Scientist: The target is a bacterial nucleotidyltransferase domain-containing protein: MAEELTPTPASARHLTEVRRIVLAGLRGYRARLYLFGSWAKGTASRNSDIDVAVWPEEPIPRHVLSAIREALDESRVLYPVDLVDLSEAPARLRERVMREGRPWND

The starting minibinder is: QPPITEEAALRFVKKQLPREFIRGELPEGATIEEVLRKLAEARKVLEEVGLEDSLEMVLELERFWREQQQ

The predicted pose of the binder on its target:
Amino acid sequence: MAEELTPTPASARHLTEVRRIVLAGLRGYRARLYLFGSWAKGTASRNSDIDVAVWPEEPIPRHVLSAIREALDESRVLYPVDLVDLSEAPARLRERVMREGRPWND
Amino acid sequence: QPPITEEAALRFVKKQLPREFIRGELPEGATIEEVLRKLAEARKVLEEVGLEDSLEMVLELERFWREQQQ
């Protein structure tokens, strides 16, 4: 069960592409980026969304996040990506990301 | 006619495969046969442009949906 959900090398390449696109779109803004959810925990199925969280350290205009979502929609990544802005998220979601998230940015 | 670009192929594939198909969810009013037909169209386009990682995912989706017919 959990072993069948372990990411493959091909799924790892999809995660790498998502990270690249999101980091490129956040260029010029100070923010922390996390992978969370089933992919971060290693429990993802082949049908799981890729959950990505942004924690801004300065205000990020909404059009920046919208442009990132559009770039993801146009990319070769077919998995649905859920990009969450933690500055506007409930505390429970921030706590979940801190508990299970993997930092994705440098 | 010019060859299909990678960008045009991806736009077509993503239009053919809404999130529900990828998540393994059958939308109200859709049939599994319709889903498989759209997956086959997506596979053909991805093969044409050589998007191997995306193609691998579509092949796995085809196997999943065929199993739902049984």

Colleague: Every structure and outcome here is a computed prediction, not a laboratory measurement.

Scientist: Does mutating the binder's Arg23 to Asn make it stronger or weaker?

Colleague: Neither; predicted binding is about the same, so the start remains the parent sequence. Arg23, in helix 2, forms a salt bridge with target Asp49, whereas the shorter, neutral Asn only grazes target Asn47, Ser48 and Asp49. That bridge seems dispensable here.

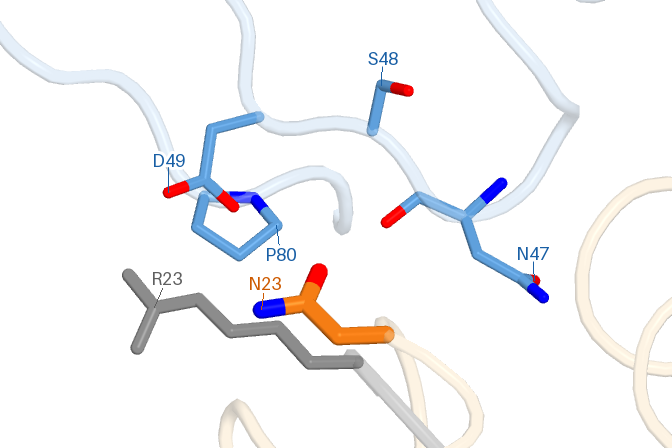
Binder Arg23 to Asn, with the old side chain gray, the new one orange, and target Asn47, Ser48, Asp49 and Pro80 blue. Each close-up shows one of several predicted models, with close polar atoms joined by dashes; the discussion ignores those that don't recur across predictions.

Scientist: I only have budget for mutants that improve binding. Does Ile22 to Glu with Ser54 to Asn qualify?

Colleague: It doesn't; predicted binding falls sharply. In the parent sequence, Ile22 rests against target Pro80, while Ser54, in helix 4, hydrogen-bonds to the target's Arg76 backbone and touches its Leu78. The mutant cannot be placed reliably. A charge against proline's nonpolar ring may be costly, but either mutation could be responsible.

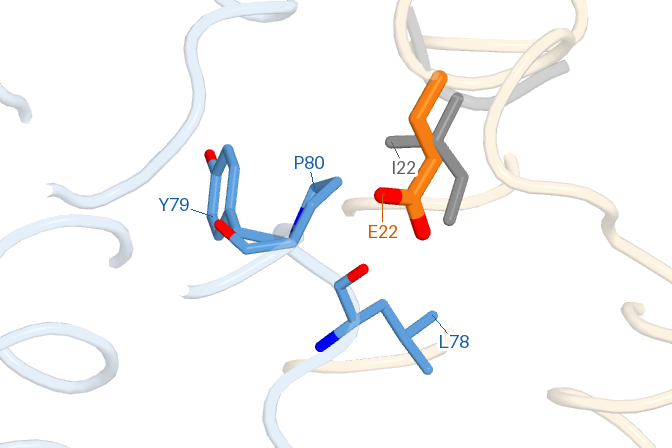
Binder Ile22 to Glu, laid onto the earlier design's pose, with target Leu78, Tyr79 and Pro80.

Scientist: Any binding benefit from Arg19 to Ala with Leu61 to Gln?

Colleague: Yes, a predicted benefit, and this becomes the parent sequence. Ala19 keeps helix 2's contact with target Pro80. In helix 4, Leu61 hardly reaches target Asn47, but Gln hydrogen-bonds to it and to the target's Arg46 backbone. Binder Glu60 also gains a salt bridge with Arg46, and binder Arg23 settles against Pro80. An amide plausibly suits this polar loop, though neither mutation is tested alone.

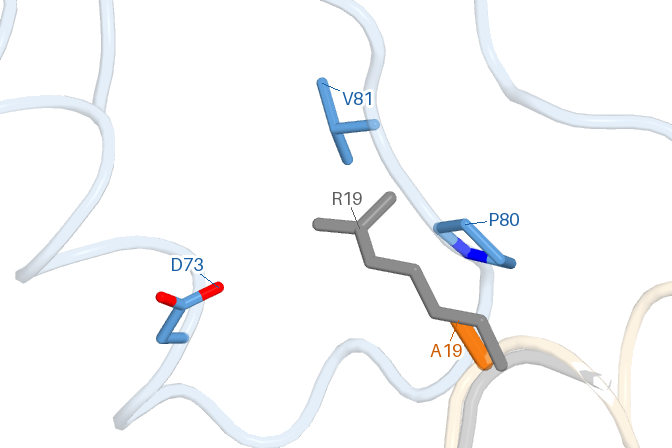
Binder Arg19 to Ala, with target Asp73, Pro80 and Val81.

Scientist: How does Leu51 to Asp change affinity?

Colleague: It is predicted to lower it, so Leu stays. Either residue in this binder loop only brushes target Arg76, but binder Ile22, Asp53 and Ser54 lose their hydrogen bonds to target Asn47, His14 and Arg76, respectively. The new charge may shift how the binder sits.

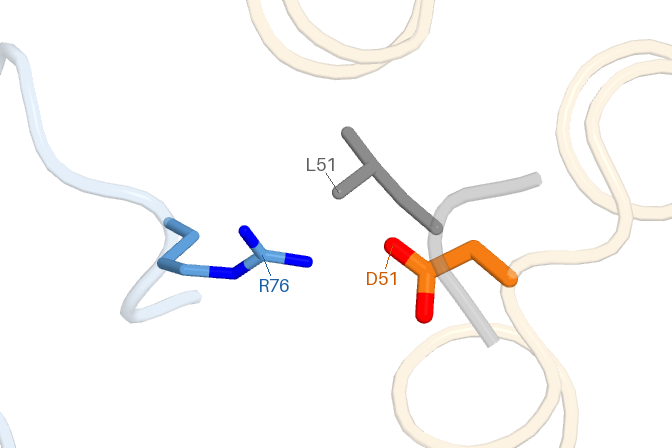
Binder Leu51 to Asp, with target Arg76.

Scientist: Take Arg23 to Tyr, Gly24 to Gln and Ser54 to Gln together. Stronger than the parent sequence, or weaker?

Colleague: Far weaker in the prediction, with no dependable binding pose. The mutations replace the binder's partner for target Asp49 and Pro80, a loop glycine beside target Asn47, and the serine bonded to the target's Arg76 backbone. Crowding is possible, but the three effects can't be separated.

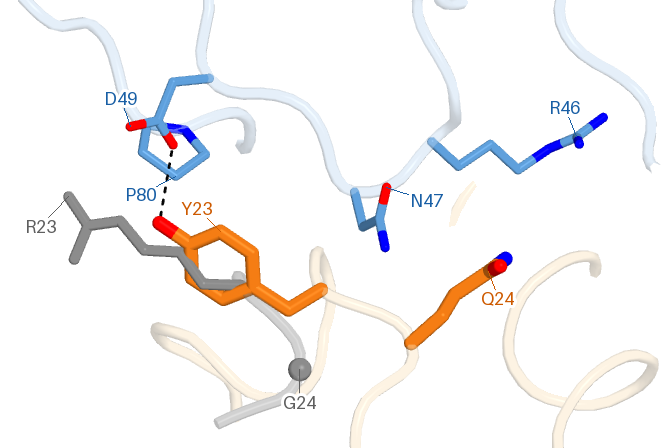
Binder Arg23 to Tyr and Gly24 to Gln, with target Arg46, Asn47, Asp49 and Pro80.

Scientist: Does Ile4 to Met earn a place in my budget?

Colleague: It does; predicted binding goes up, and Met4 joins the parent sequence. Neither side chain in this loop near the binder's N-terminus touches the target consistently, so the contacts don't explain the gain.

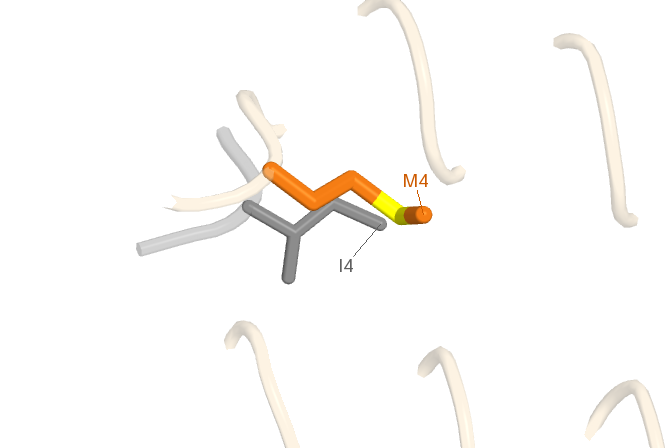
Binder Ile4 to Met, with no target residue close enough to draw.

Scientist: Is there any benefit from combining Leu51 to Met, Glu56 to Tyr and Glu60 to Lys?

Colleague: None. It's a large predicted liability, and the binder's placement becomes uncertain. In the parent sequence, Leu51 has no lasting contact, Glu56 lies against target Ala10, and Glu60 pairs with target Arg46. Lysine would turn that attraction into repulsion, a plausible cause, though the other mutations may contribute.

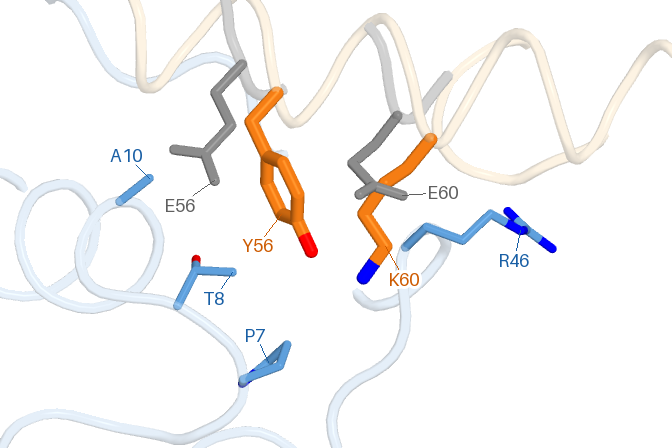
Binder Glu56 to Tyr and Glu60 to Lys, with target Pro7, Thr8, Ala10 and Arg46.

Scientist: What does Leu51 to Ile do to affinity?

Colleague: It raises predicted affinity, and Ile51 is carried forward. Where Leu makes no consistent contact, Ile packs against target Arg76. The two are the same size, so branching nearer the backbone probably presents a better surface to the arginine, whose long hydrocarbon stem can accept nonpolar partners.

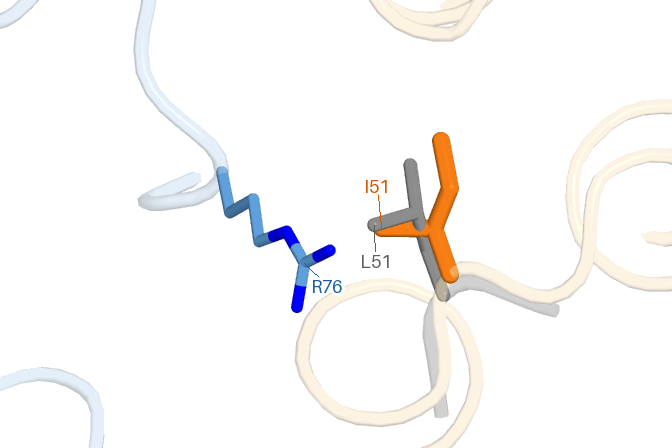
Binder Leu51 to Ile, with target Arg76.

Scientist: Is a mutant with Ile51 to Val, Ser54 to Ala and Glu60 to Met a stronger binder or a weaker one?

Colleague: A much weaker one, as modelled. Val51 still meets target Arg76. Ala54 still meets target Leu78 but has no hydroxyl to bond with Arg76's backbone. Met60 leans on target Arg46 without the hydrogen bond that Glu60's backbone makes. Several losses may be adding up.

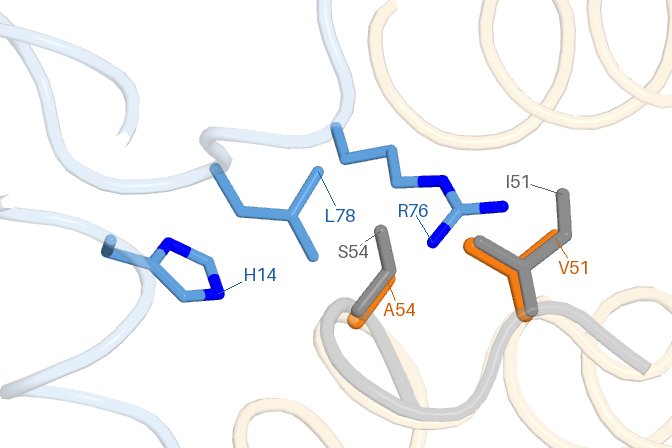
Binder Ser54 to Ala and Ile51 to Val, with target His14, Arg76 and Leu78.

Scientist: Would Gln1 to Asn, Glu60 to Met and Arg66 to Glu together qualify as an improvement?

Colleague: They wouldn't; predicted binding is essentially flat, and the parent sequence stays. Binder positions 1 and 66 have no stable target contact before or after. Met60 gives up the backbone hydrogen bond to target Arg46 and only skims it and target Leu5 and Tyr79. The contacts don't show why that loss is tolerated.

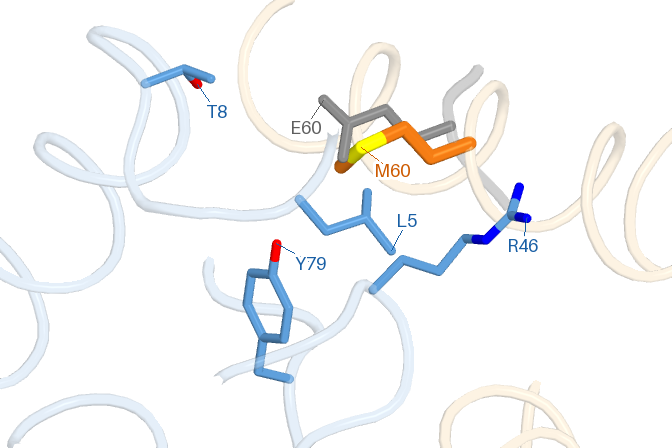
Binder Glu60 to Met, with target Leu5, Thr8, Arg46 and Tyr79.

Scientist: Any benefit from Ile51 to Val alone?

Colleague: None; it's a predicted liability. Both residues lie against target Arg76, but Val is one carbon smaller. Since Leu also trails Ile, I infer that this spot favors isoleucine's size and branching together.

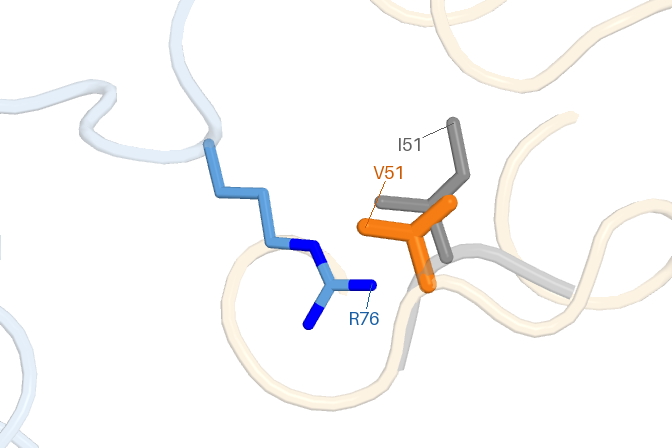
Binder Ile51 to Val, with target Arg76.

Scientist: How does Leu59 to Arg with Glu60 to Met affect affinity?

Colleague: It is expected to lower it. Binder position 59 doesn't engage the target either way. Met60 trades the backbone hydrogen bond to target Arg46 for simple packing, and binder Glu67 loses its salt bridge to the same arginine. A less negative helix 4 may suit that residue less well.

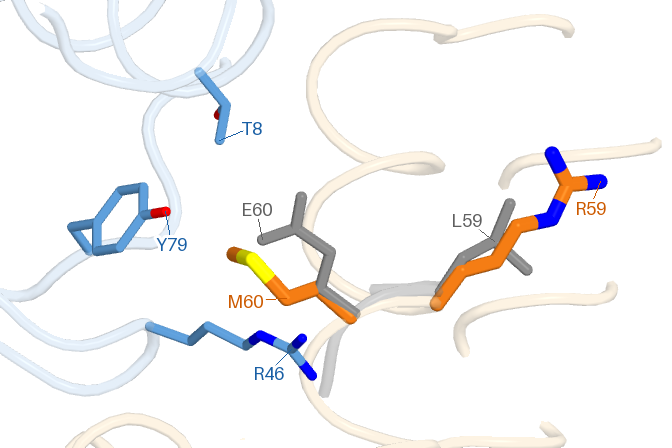
Binder Glu60 to Met and Leu59 to Arg, with target Thr8, Arg46 and Tyr79.

Scientist: Which better describes Glu60 to Arg, stronger or weaker?

Colleague: Far weaker, by prediction. Arg60 finds a hydrogen bond to target Tyr79 but loses the one to target Arg46, and binder Glu67's bridge to Arg46 goes too. Binder Arg63 no longer sits near that like charge, yet this doesn't compensate. As the mutant containing Lys60 also suggests, positive charge here seems a poor match for Arg46.

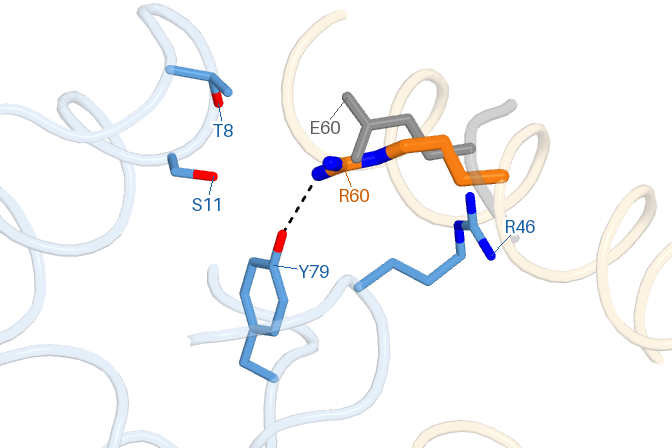
Binder Glu60 to Arg, with target Thr8, Ser11, Arg46 and Tyr79.

Scientist: Is Ser54 to Ala with Glu60 to Met worth my budget?

Colleague: It isn't; computed binding goes down. The new side chains touch target Leu78 and Arg46, respectively, but the hydrogen bonds from both positions disappear. Arg46 also loses its packing with binder Phe64 and its salt bridge with binder Glu67, suggesting a looser hold along helix 4.

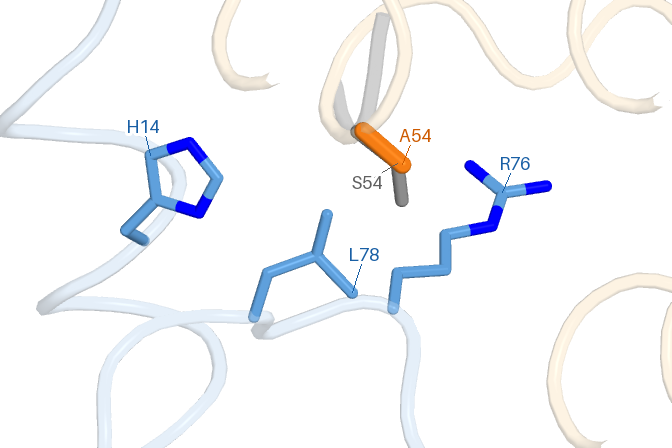
Binder Ser54 to Ala, with target His14, Arg76 and Leu78.

Scientist: Does Glu60 to Met bring any benefit by itself?

Colleague: No, it's modelled as a liability. Met stays against target Arg46, but the backbone hydrogen bond is gone, and a neutral side chain cannot complement arginine's charge. The even result alongside binder Asn1 and Glu66 suggests that other mutations can offset this cost, perhaps by restoring negative charge.

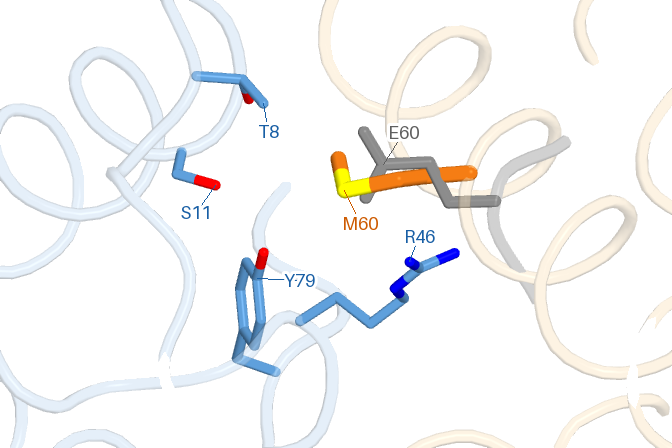
Binder Glu60 to Met, with target Thr8, Ser11, Arg46 and Tyr79.

Scientist: What happens to affinity with Ala30 to Val, Ser54 to Ala and Glu60 to Met?

Colleague: It drops in the prediction. Binder position 30, in a loop, has no regular target contact with either residue. Ala54 loses the bond to the target's Arg76 backbone, and Met60 only grazes target Thr6, Arg46 and Tyr79. Binder Arg63 is no longer close to Arg46, but any relief from repulsion seems insufficient.

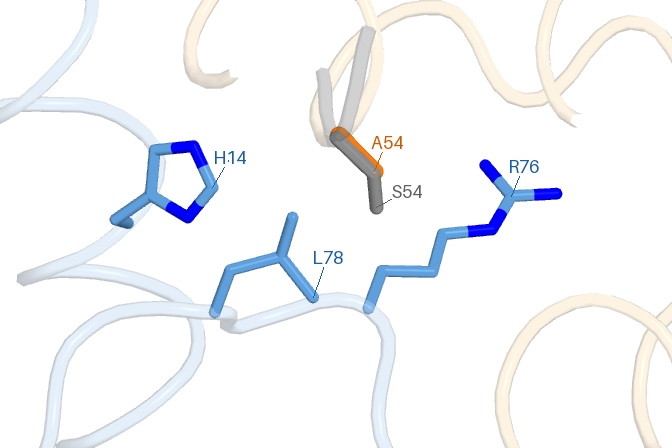
Binder Ser54 to Ala, near target His14, Arg76 and Leu78.

Scientist: And Ser54 to Ala alone, stronger or weaker than the parent sequence?

Colleague: Predicted to be weaker, so the parent sequence stands. Contact with target Leu78 survives, while the hydrogen bond to the target's Arg76 backbone is lost. Only a hydroxyl has been removed, which suggests that its bond is useful in this background.

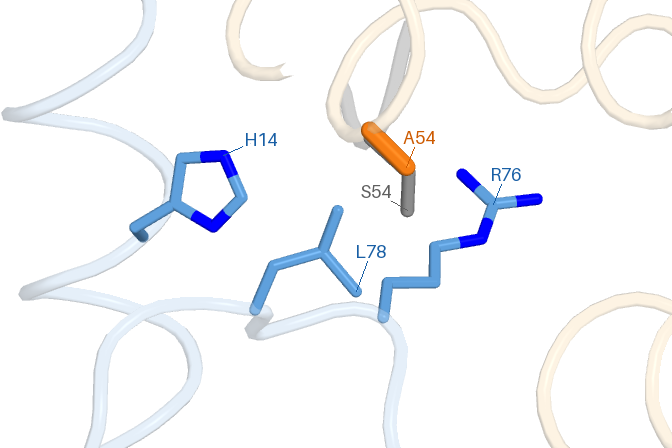
Binder Ser54 to Ala, beside target His14, Arg76 and Leu78.

Scientist: On the same budget, does Asp53 to Arg qualify?

Colleague: It doesn't; predicted binding falls steeply, and no trustworthy pose emerges. Asp53, in helix 4, forms salt bridges with target Arg13 and Arg76, and its backbone hydrogen-bonds to target His14. A long, positive side chain between those arginines probably repels both.

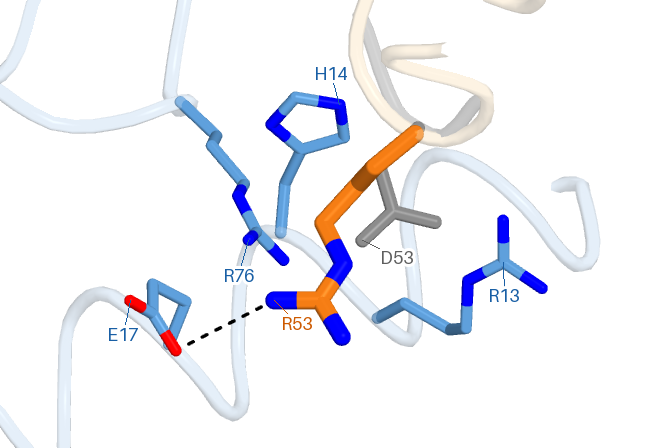
Binder Asp53 to Arg, with target Arg13, His14, Glu17 and Arg76.

Scientist: Any binding benefit from Glu7 to Lys, Ser54 to Ala and Leu55 to Ala together?

Colleague: Yes, a predicted benefit, and all three enter the parent sequence. Binder positions 7, in helix 1, and 55, in helix 4, make no persistent target contact before or after. Ala54 again keeps target Leu78 and loses its hydrogen bond. Elsewhere, binder Glu60 gains packing against target Arg46, and binder Arg63 is no longer near that like charge. Because Ala54 alone is unfavorable, one or both companions presumably compensate, though the contacts don't reveal how.

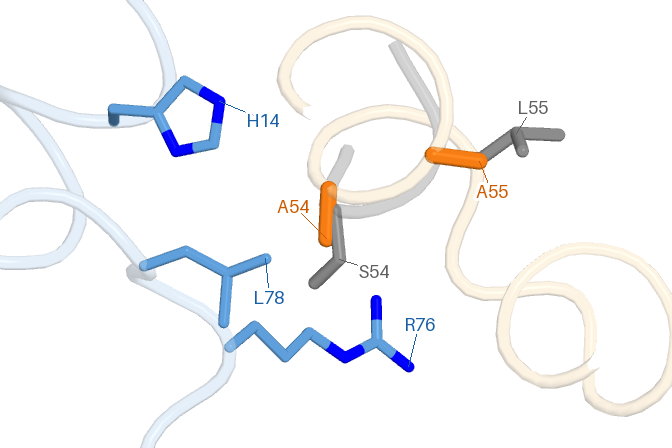
Binder Ser54 to Ala and Leu55 to Ala, with target His14, Arg76 and Leu78.

Scientist: Which design is best overall?

Colleague: That last mutant, which has a confidently modelled interface and is predicted to bind far better than the start. It carries Ile4 to Met, Glu7 to Lys, Arg19 to Ala, Leu51 to Ile, Ser54 to Ala, Leu55 to Ala and Leu61 to Gln.

Its sequence is: QPPMTEKAALRFVKKQLPAEFIRGELPEGATIEEVLRKLAEARKVLEEVGIEDAAEMVLEQERFWREQQQ

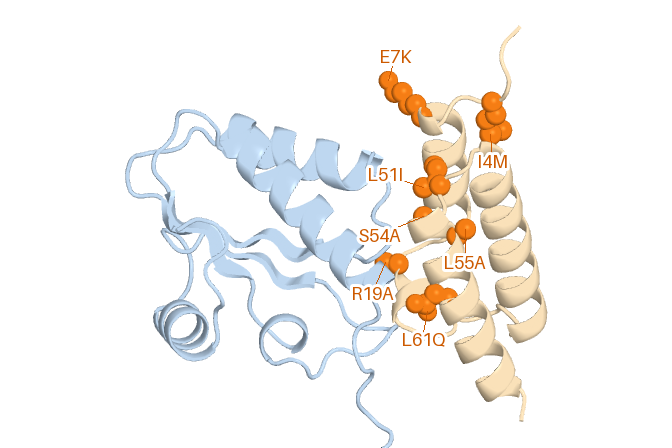
The whole final complex, with the target pale blue, the binder pale orange, and side chains that differ from the start as orange spheres.

Scientist: So what does this target want from a binder?

Colleague: The predictions favor nonpolar cover for the target loop from Arg76 to Pro80. Binder Leu10 and Ile51 meet Arg76, binder Val13, Ala54 and Met57 gather around Leu78, and binder Ile22 covers Tyr79 and Pro80. Binder Lys14 adds hydrogen bonds to the target backbone at Leu72, Asp73, Ser75 and Val77, though, like several of these positions, it is never varied.

Around that patch, they favor acids facing the target's arginines: binder Asp53 for Arg13, Glu6 for Arg76, and Glu60 and Glu67 for Arg46. The target's Arg46 and Asn47 also take hydrogen bonds from binder Gln61 and packing from binder Phe64. Binder Arg23's bridge to target Asp49 looks less important.

On the binder, the predictions argue against positive charge at 53 or 60, and against Asp or Val in place of Ile51. Position 54 seems best kept small: Ser beats Ala in isolation, Ala works alongside Lys7 and Ala55, and Asn and Gln appear only in combinations that fare far worse.